# A nanobody against a carrier domain-containing protein

The target was a carrier domain-containing protein, or possibly one domain of it: MPFQPEEVRETVLGIIQQLAPEPERFDSAKDLNLVNDLGFHSLALLELAFAIEDDFDLPPIDEETGRGIQTTEQVLEYVLGQLAEQDELVSP

The starting nanobody (VHH) was: QLQLVESGGGLVQAGGSMRLSCAASRNDLIFSVGWHRQAPGKQRELVAKIWFSRIEYADSVKGRFTISRDNTKNTVYLQMNSLKVEDTAVYYCAAWDFGTNEDYWGQGTQVTVSS

The site combined a hydrophobic patch (target V35, L45, L46 and F50), bordered by S42, with a more polar stretch from P60 to Q70 that included the oppositely charged E63 and R67. Numbering ran sequentially along each chain, not by an antibody convention.

All structures and binding effects came from computed models of the complex, not from measurement. Each candidate was made from, and compared with, the best design so far, called the reference.

## CDR2, CDR3 and the polar stretch

The first candidate combined K49→N and W96→Q. Binder K49 had formed a salt bridge with target E63, while W96 lay against target R67. The calculation strongly disfavored the pair and gave no reliable binding geometry. Losing the charge pair, the aromatic surface or both could have been responsible.

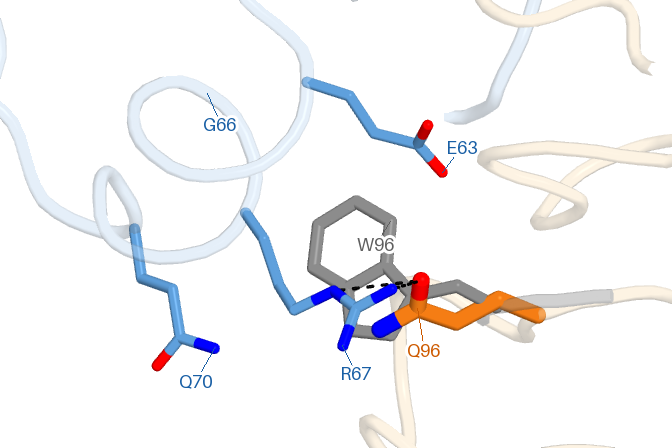
W96→Q is shown with the old side chain in gray, the new one in orange, and target E63, G66, R67 and Q70 in blue. Throughout, dashed lines are the polar contacts of just the one model drawn; a bond that most other predictions lack is treated as absent in the text.

R54→Y and W96→P replaced the binder residues touching target P60 and R67, respectively. Together they were predicted to diminish binding greatly. The nanobody could not be placed with confidence; proline may have distorted CDR3, but its effect was not isolated.

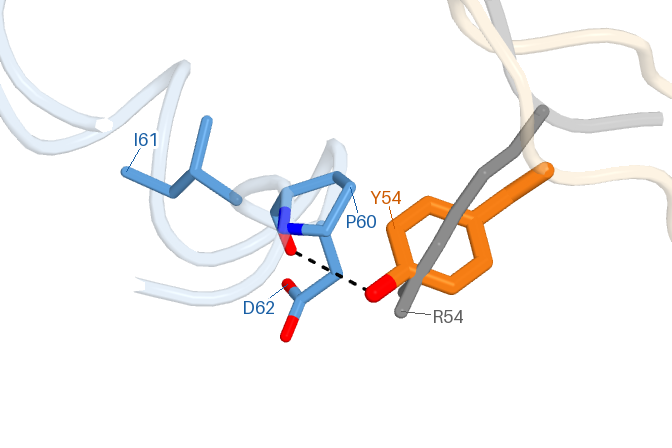
R54→Y is shown beside target P60, I61 and D62.

W96→S, made alone, exchanged the ring against target R67 for a small polar group. It was disfavored, and the modelled complex was uncertain. A broad aromatic face can lie along an arginine side chain, and serine probably offered too little surface to do so.

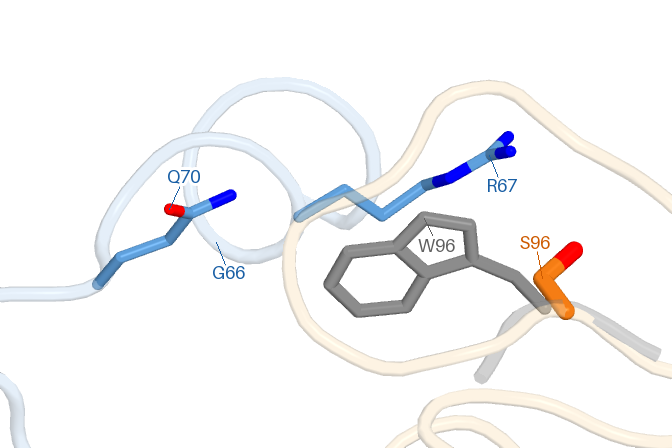
W96→S appears with target G66, R67 and Q70.

W51→Y altered a CDR2 residue that had hydrogen-bonded to the backbone of target I61 and rested against I61, D62, E63 and G66. Predicted binding diminished, with no dependable placement for the tyrosine. Although aromatic, it presumably could not reproduce the shape and hydrogen-bond geometry of the indole.

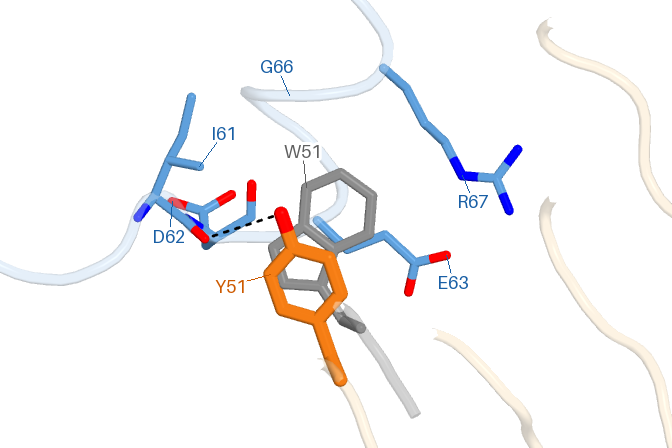
W51→Y is drawn against target I61, D62, E63 and G66.

## The hydrophobic patch and its neighbors

The next candidate joined W51→N, at the contact with the target I61 backbone, to F98→Y, whose original ring touched target V35, L45, I69 and Q70. It was strongly disfavored, and its contacts could not be assigned. Asparagine gave up the large ring, while tyrosine may have brought a hydroxyl into nonpolar surroundings.

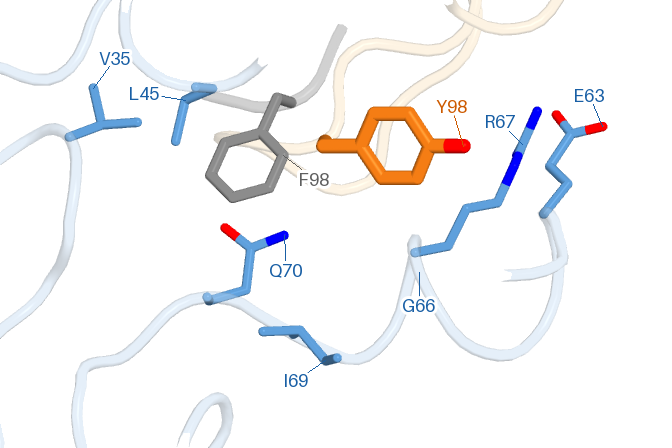
F98→Y, laid onto the earlier design's pose, is shown among target V35, L45, I69 and Q70.

I30→H and W96→Y changed the CDR1 residue against target S42, L43 and L46 and the ring against target R67. The calculation disfavored this candidate and left its orientation unsettled. Histidine may have suited the leucines poorly, or tyrosine may have been an incomplete substitute for tryptophan.

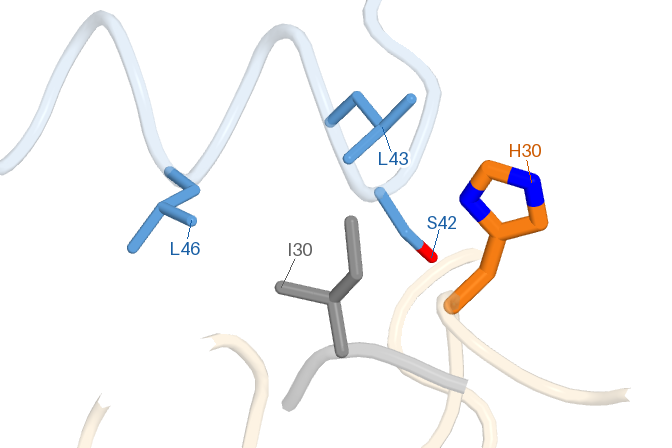
I30→H is shown near target S42, L43 and L46.

W51→M was paired with F98→Y, altering the rings that met the target around I61 and at V35 and L45. Predicted binding fell sharply. No trustworthy complex emerged, and because both candidates bearing Y98 also lacked W51, the tyrosine's own effect remained unknown.

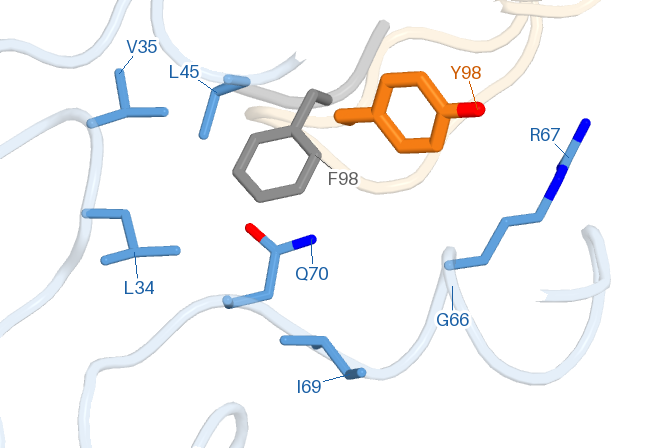
F98→Y is superimposed on the earlier design's pose, with target L34, V35, L45, I69 and Q70.

K49→M and W51→S removed the charge that paired with target E63 and the indole lying against the same glutamate. This combination was heavily disfavored and yielded no credible arrangement of the chains. It plausibly left CDR2 with too little hold on the polar stretch.

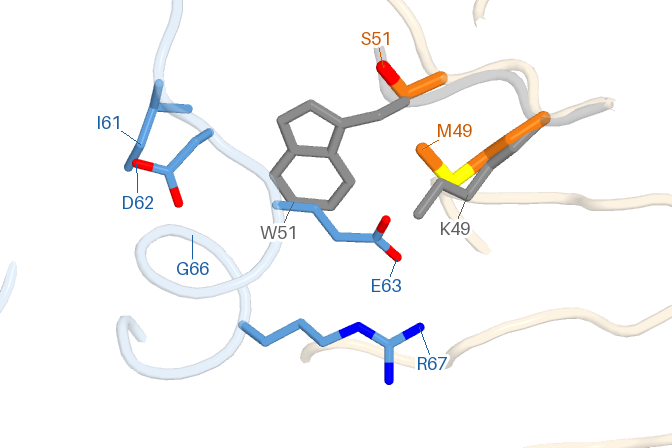
W51→S and K49→M, laid onto the earlier design's pose, appear with target I61, D62, E63 and G66.

F31→L put a smaller, branched side chain where a CDR1 ring had touched target S42 and L45. The substitution was predicted to boost binding, and this candidate became the reference. L31 kept those contacts and also reached target L46, suggesting a better fit to the helix surface. Binder K49 lost its close packing against target E63 but retained the salt bridge.

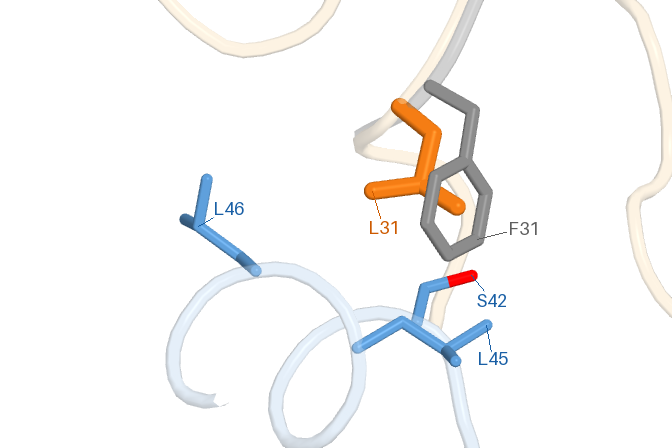
F31→L is shown against target S42, L45 and L46.

S53→V and F98→L came next. In the reference, binder S53 touched target F50, and F98 touched target V35 and L45. The calculation favored the pair, and both were carried forward. V53 now met target L46, while L98 preserved the contacts with V35 and L45. Elsewhere, binder L29 reached target H41, the I30 backbone hydrogen-bonded to target S42, and K49 settled back against target E63. Valine may have suited the hydrophobic patch better than serine, although neither substitution was tested alone.

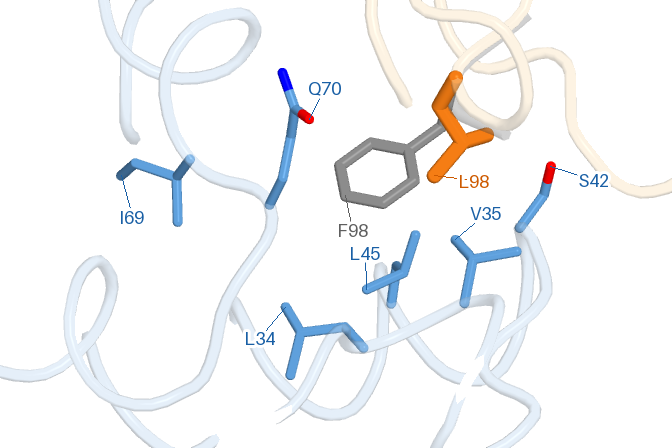
F98→L is drawn with target L34, V35, S42 and L45.

## Around target S42, E63 and R67

W96→F placed a smaller aromatic ring at the contact with target R67. It was disfavored. Phenylalanine still touched the arginine, so the contacts alone did not explain the result; the broader indole may simply have covered it better.

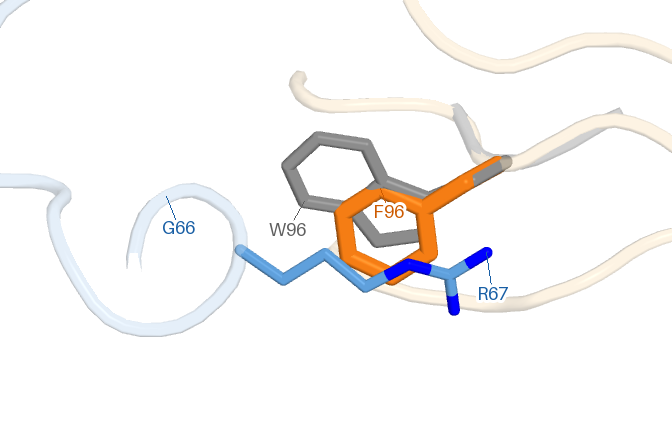
W96→F appears beside target G66 and R67.

D28→Q and K49→S changed a residue whose backbone hydrogen-bonded to target S42 and the lysine paired with target E63. Binding was predicted to diminish. Neither new residue held a consistent contact, and the binder lost the I30 bond to S42 and the L29 contact with target H41. Binder L29 engaged S42 instead, and S32 bonded to target R67, but these gains apparently did not compensate.

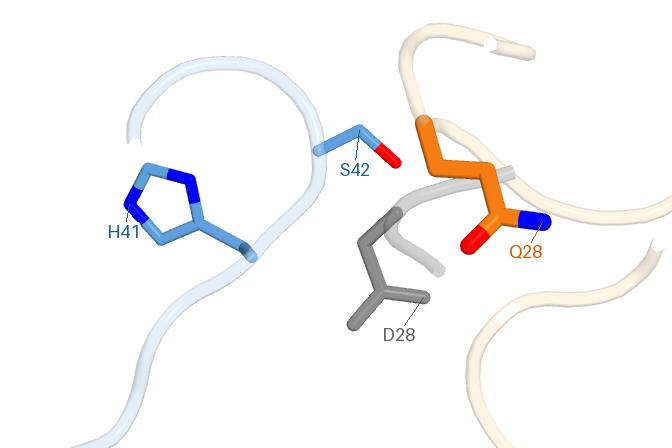
D28→Q is shown next to target H41 and S42.

L31→H and W51→Q replaced the leucine against target S42 and L45 and the tryptophan bonded to target I61. The calculation strongly disfavored them and found no convincing way to seat the nanobody. Each traded nonpolar surface for polarity, so either could have contributed.

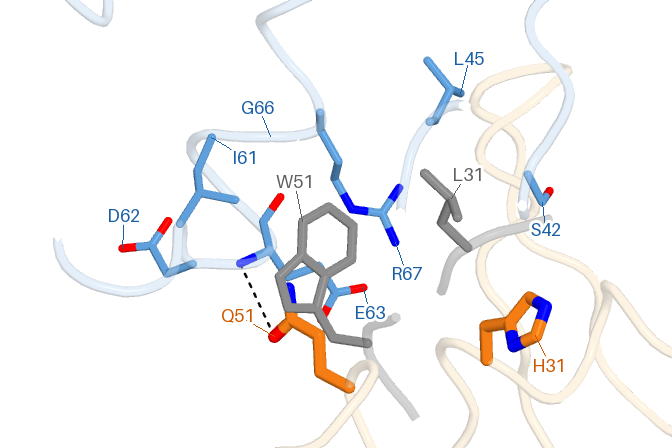
W51→Q and L31→H are drawn with target S42, L45, I61, D62 and E63.

S32→F and L98→V altered the serine hydrogen-bonded to target E63 and the leucine against target V35 and L45. A large drop in predicted binding followed. V98 kept the leucine's partners, but F32 found no lasting contact. The bond between the backbones of binder D28 and target S42 disappeared, as did the I30 bond to S42 and the L29 contact with target H41. The bulky ring may have displaced CDR1, though the shorter valine could also have mattered.

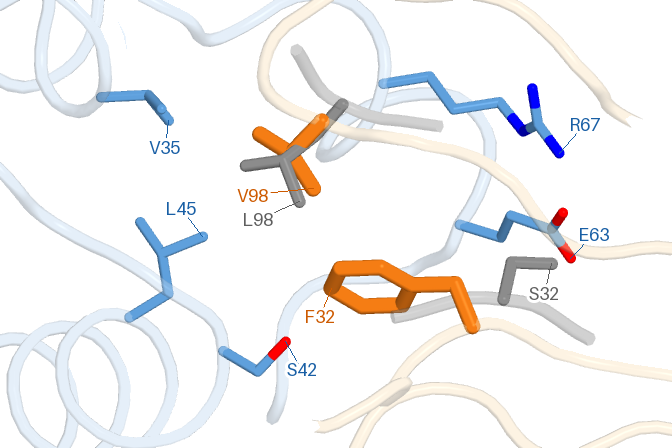
L98→V and S32→F appear with target V35, S42, L45, E63 and R67.

W51→R introduced a positive charge where the indole had bonded to target I61 and lain against D62, E63 and G66. It was strongly disfavored, leaving the binding geometry unresolved. Nearby acidic residues were apparently not enough to make a flexible cation a substitute for the rigid ring.

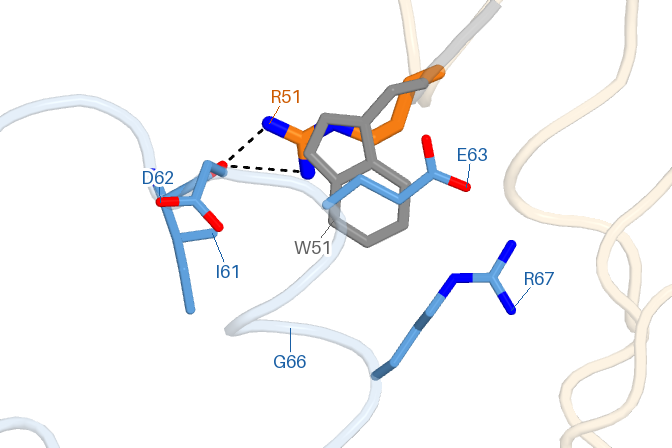
W51→R is shown with target I61, D62, E63, G66 and R67.

W51→H offered the same target surface a smaller ring that could still donate a hydrogen bond. Predicted binding diminished greatly, and no reliable contacts could be read. Together with the tyrosine and arginine results, this suggested that the site depended on the indole's particular combination of size, shape and donor position.

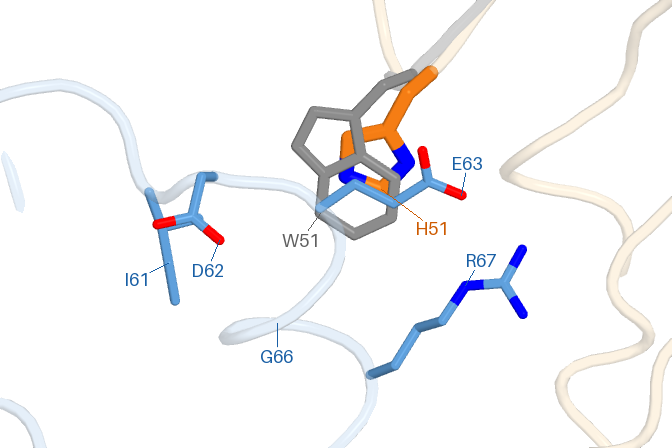
W51→H is drawn beside target I61, D62, E63 and G66.

## Target L45, L46 and the charged flank

F52→L replaced a ring touching target L45, L46 and A49, while L98→F restored the starting residue against target V35 and L45. The pair was favored and became the reference. L52 touched only L46, whereas F98 kept the leucine's partners and extended to target I69 and Q70. The backbones of binder N27 and L29 gained hydrogen bonds to target S42, and V53 reached target F50. Since opposite exchanges at position 98 had each appeared in a favored pair, the benefit could not be assigned to that position; a smaller residue 52 may have let the loops settle differently.

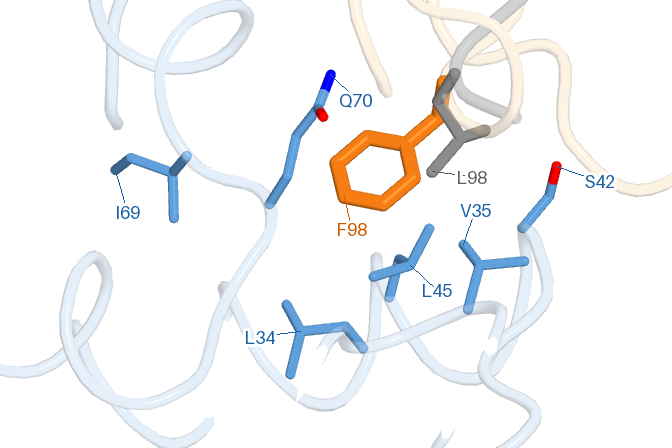
L98→F is shown among target V35, L45, I69 and Q70.

S32→D put a carboxylate in place of the hydroxyl at the hydrogen bond with target E63. The calculation disfavored it. D32 formed a salt bridge with target R67 but also lay against the like-charged E63. Binder G99 and N101 gained hydrogen bonds to target N36 and Q70, respectively, while N27 and D28 lost theirs to target S42. Repulsion and a loosened CDR1 probably outweighed the gains.

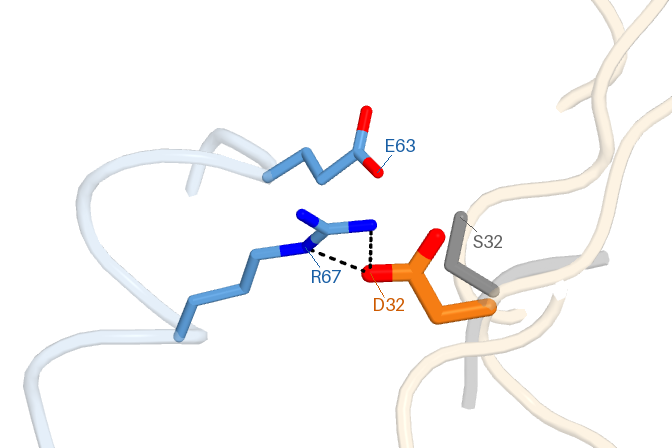
S32→D appears with target E63 and R67.

## The interface as a whole

The best design carried F31→L, F52→L and S53→V, and the calculation strongly favored it over the start. Its sequence was: QLQLVESGGGLVQAGGSMRLSCAASRNDLILSVGWHRQAPGKQRELVAKIWLVRIEYADSVKGRFTISRDNTKNTVYLQMNSLKVEDTAVYYCAAWDFGTNEDYWGQGTQVTVSS

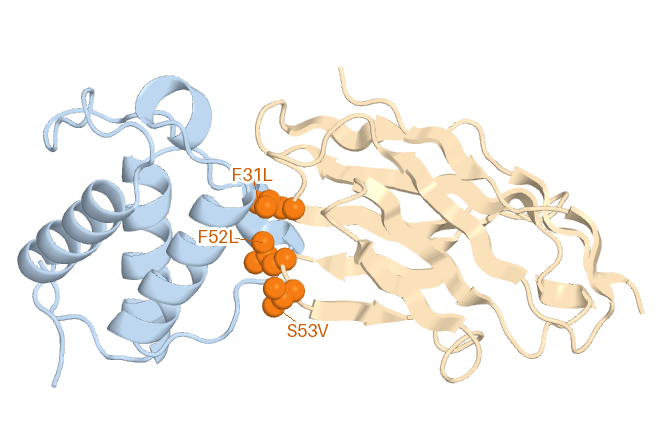
The final complex is shown with the target in pale blue, the binder in pale orange, and side chains differing from the start as orange spheres.

Along the polar stretch, the predictions favored tryptophan at binder positions 51 and 96, the first bonding to the target I61 backbone and the second covering R67. They also favored a small, neutral hydrogen-bond donor at position 32, facing target E63. Salt bridges from binder K49 to E63 and D103 to R67 completed this region, though K49 was never varied alone and D103 was not varied.

Against the hydrophobic patch, the favored combination was aliphatic L31, L52 and V53 with aromatic F98, while the backbone of binder residues 27 to 30 held target S42. The predictions argued against replacing either tryptophan, even with another aromatic residue, and against placing an acid beside target E63. Less directly, they cautioned against bulk at position 32, loss of the charge at 49, and substitutions that drew CDR1 away from target S42.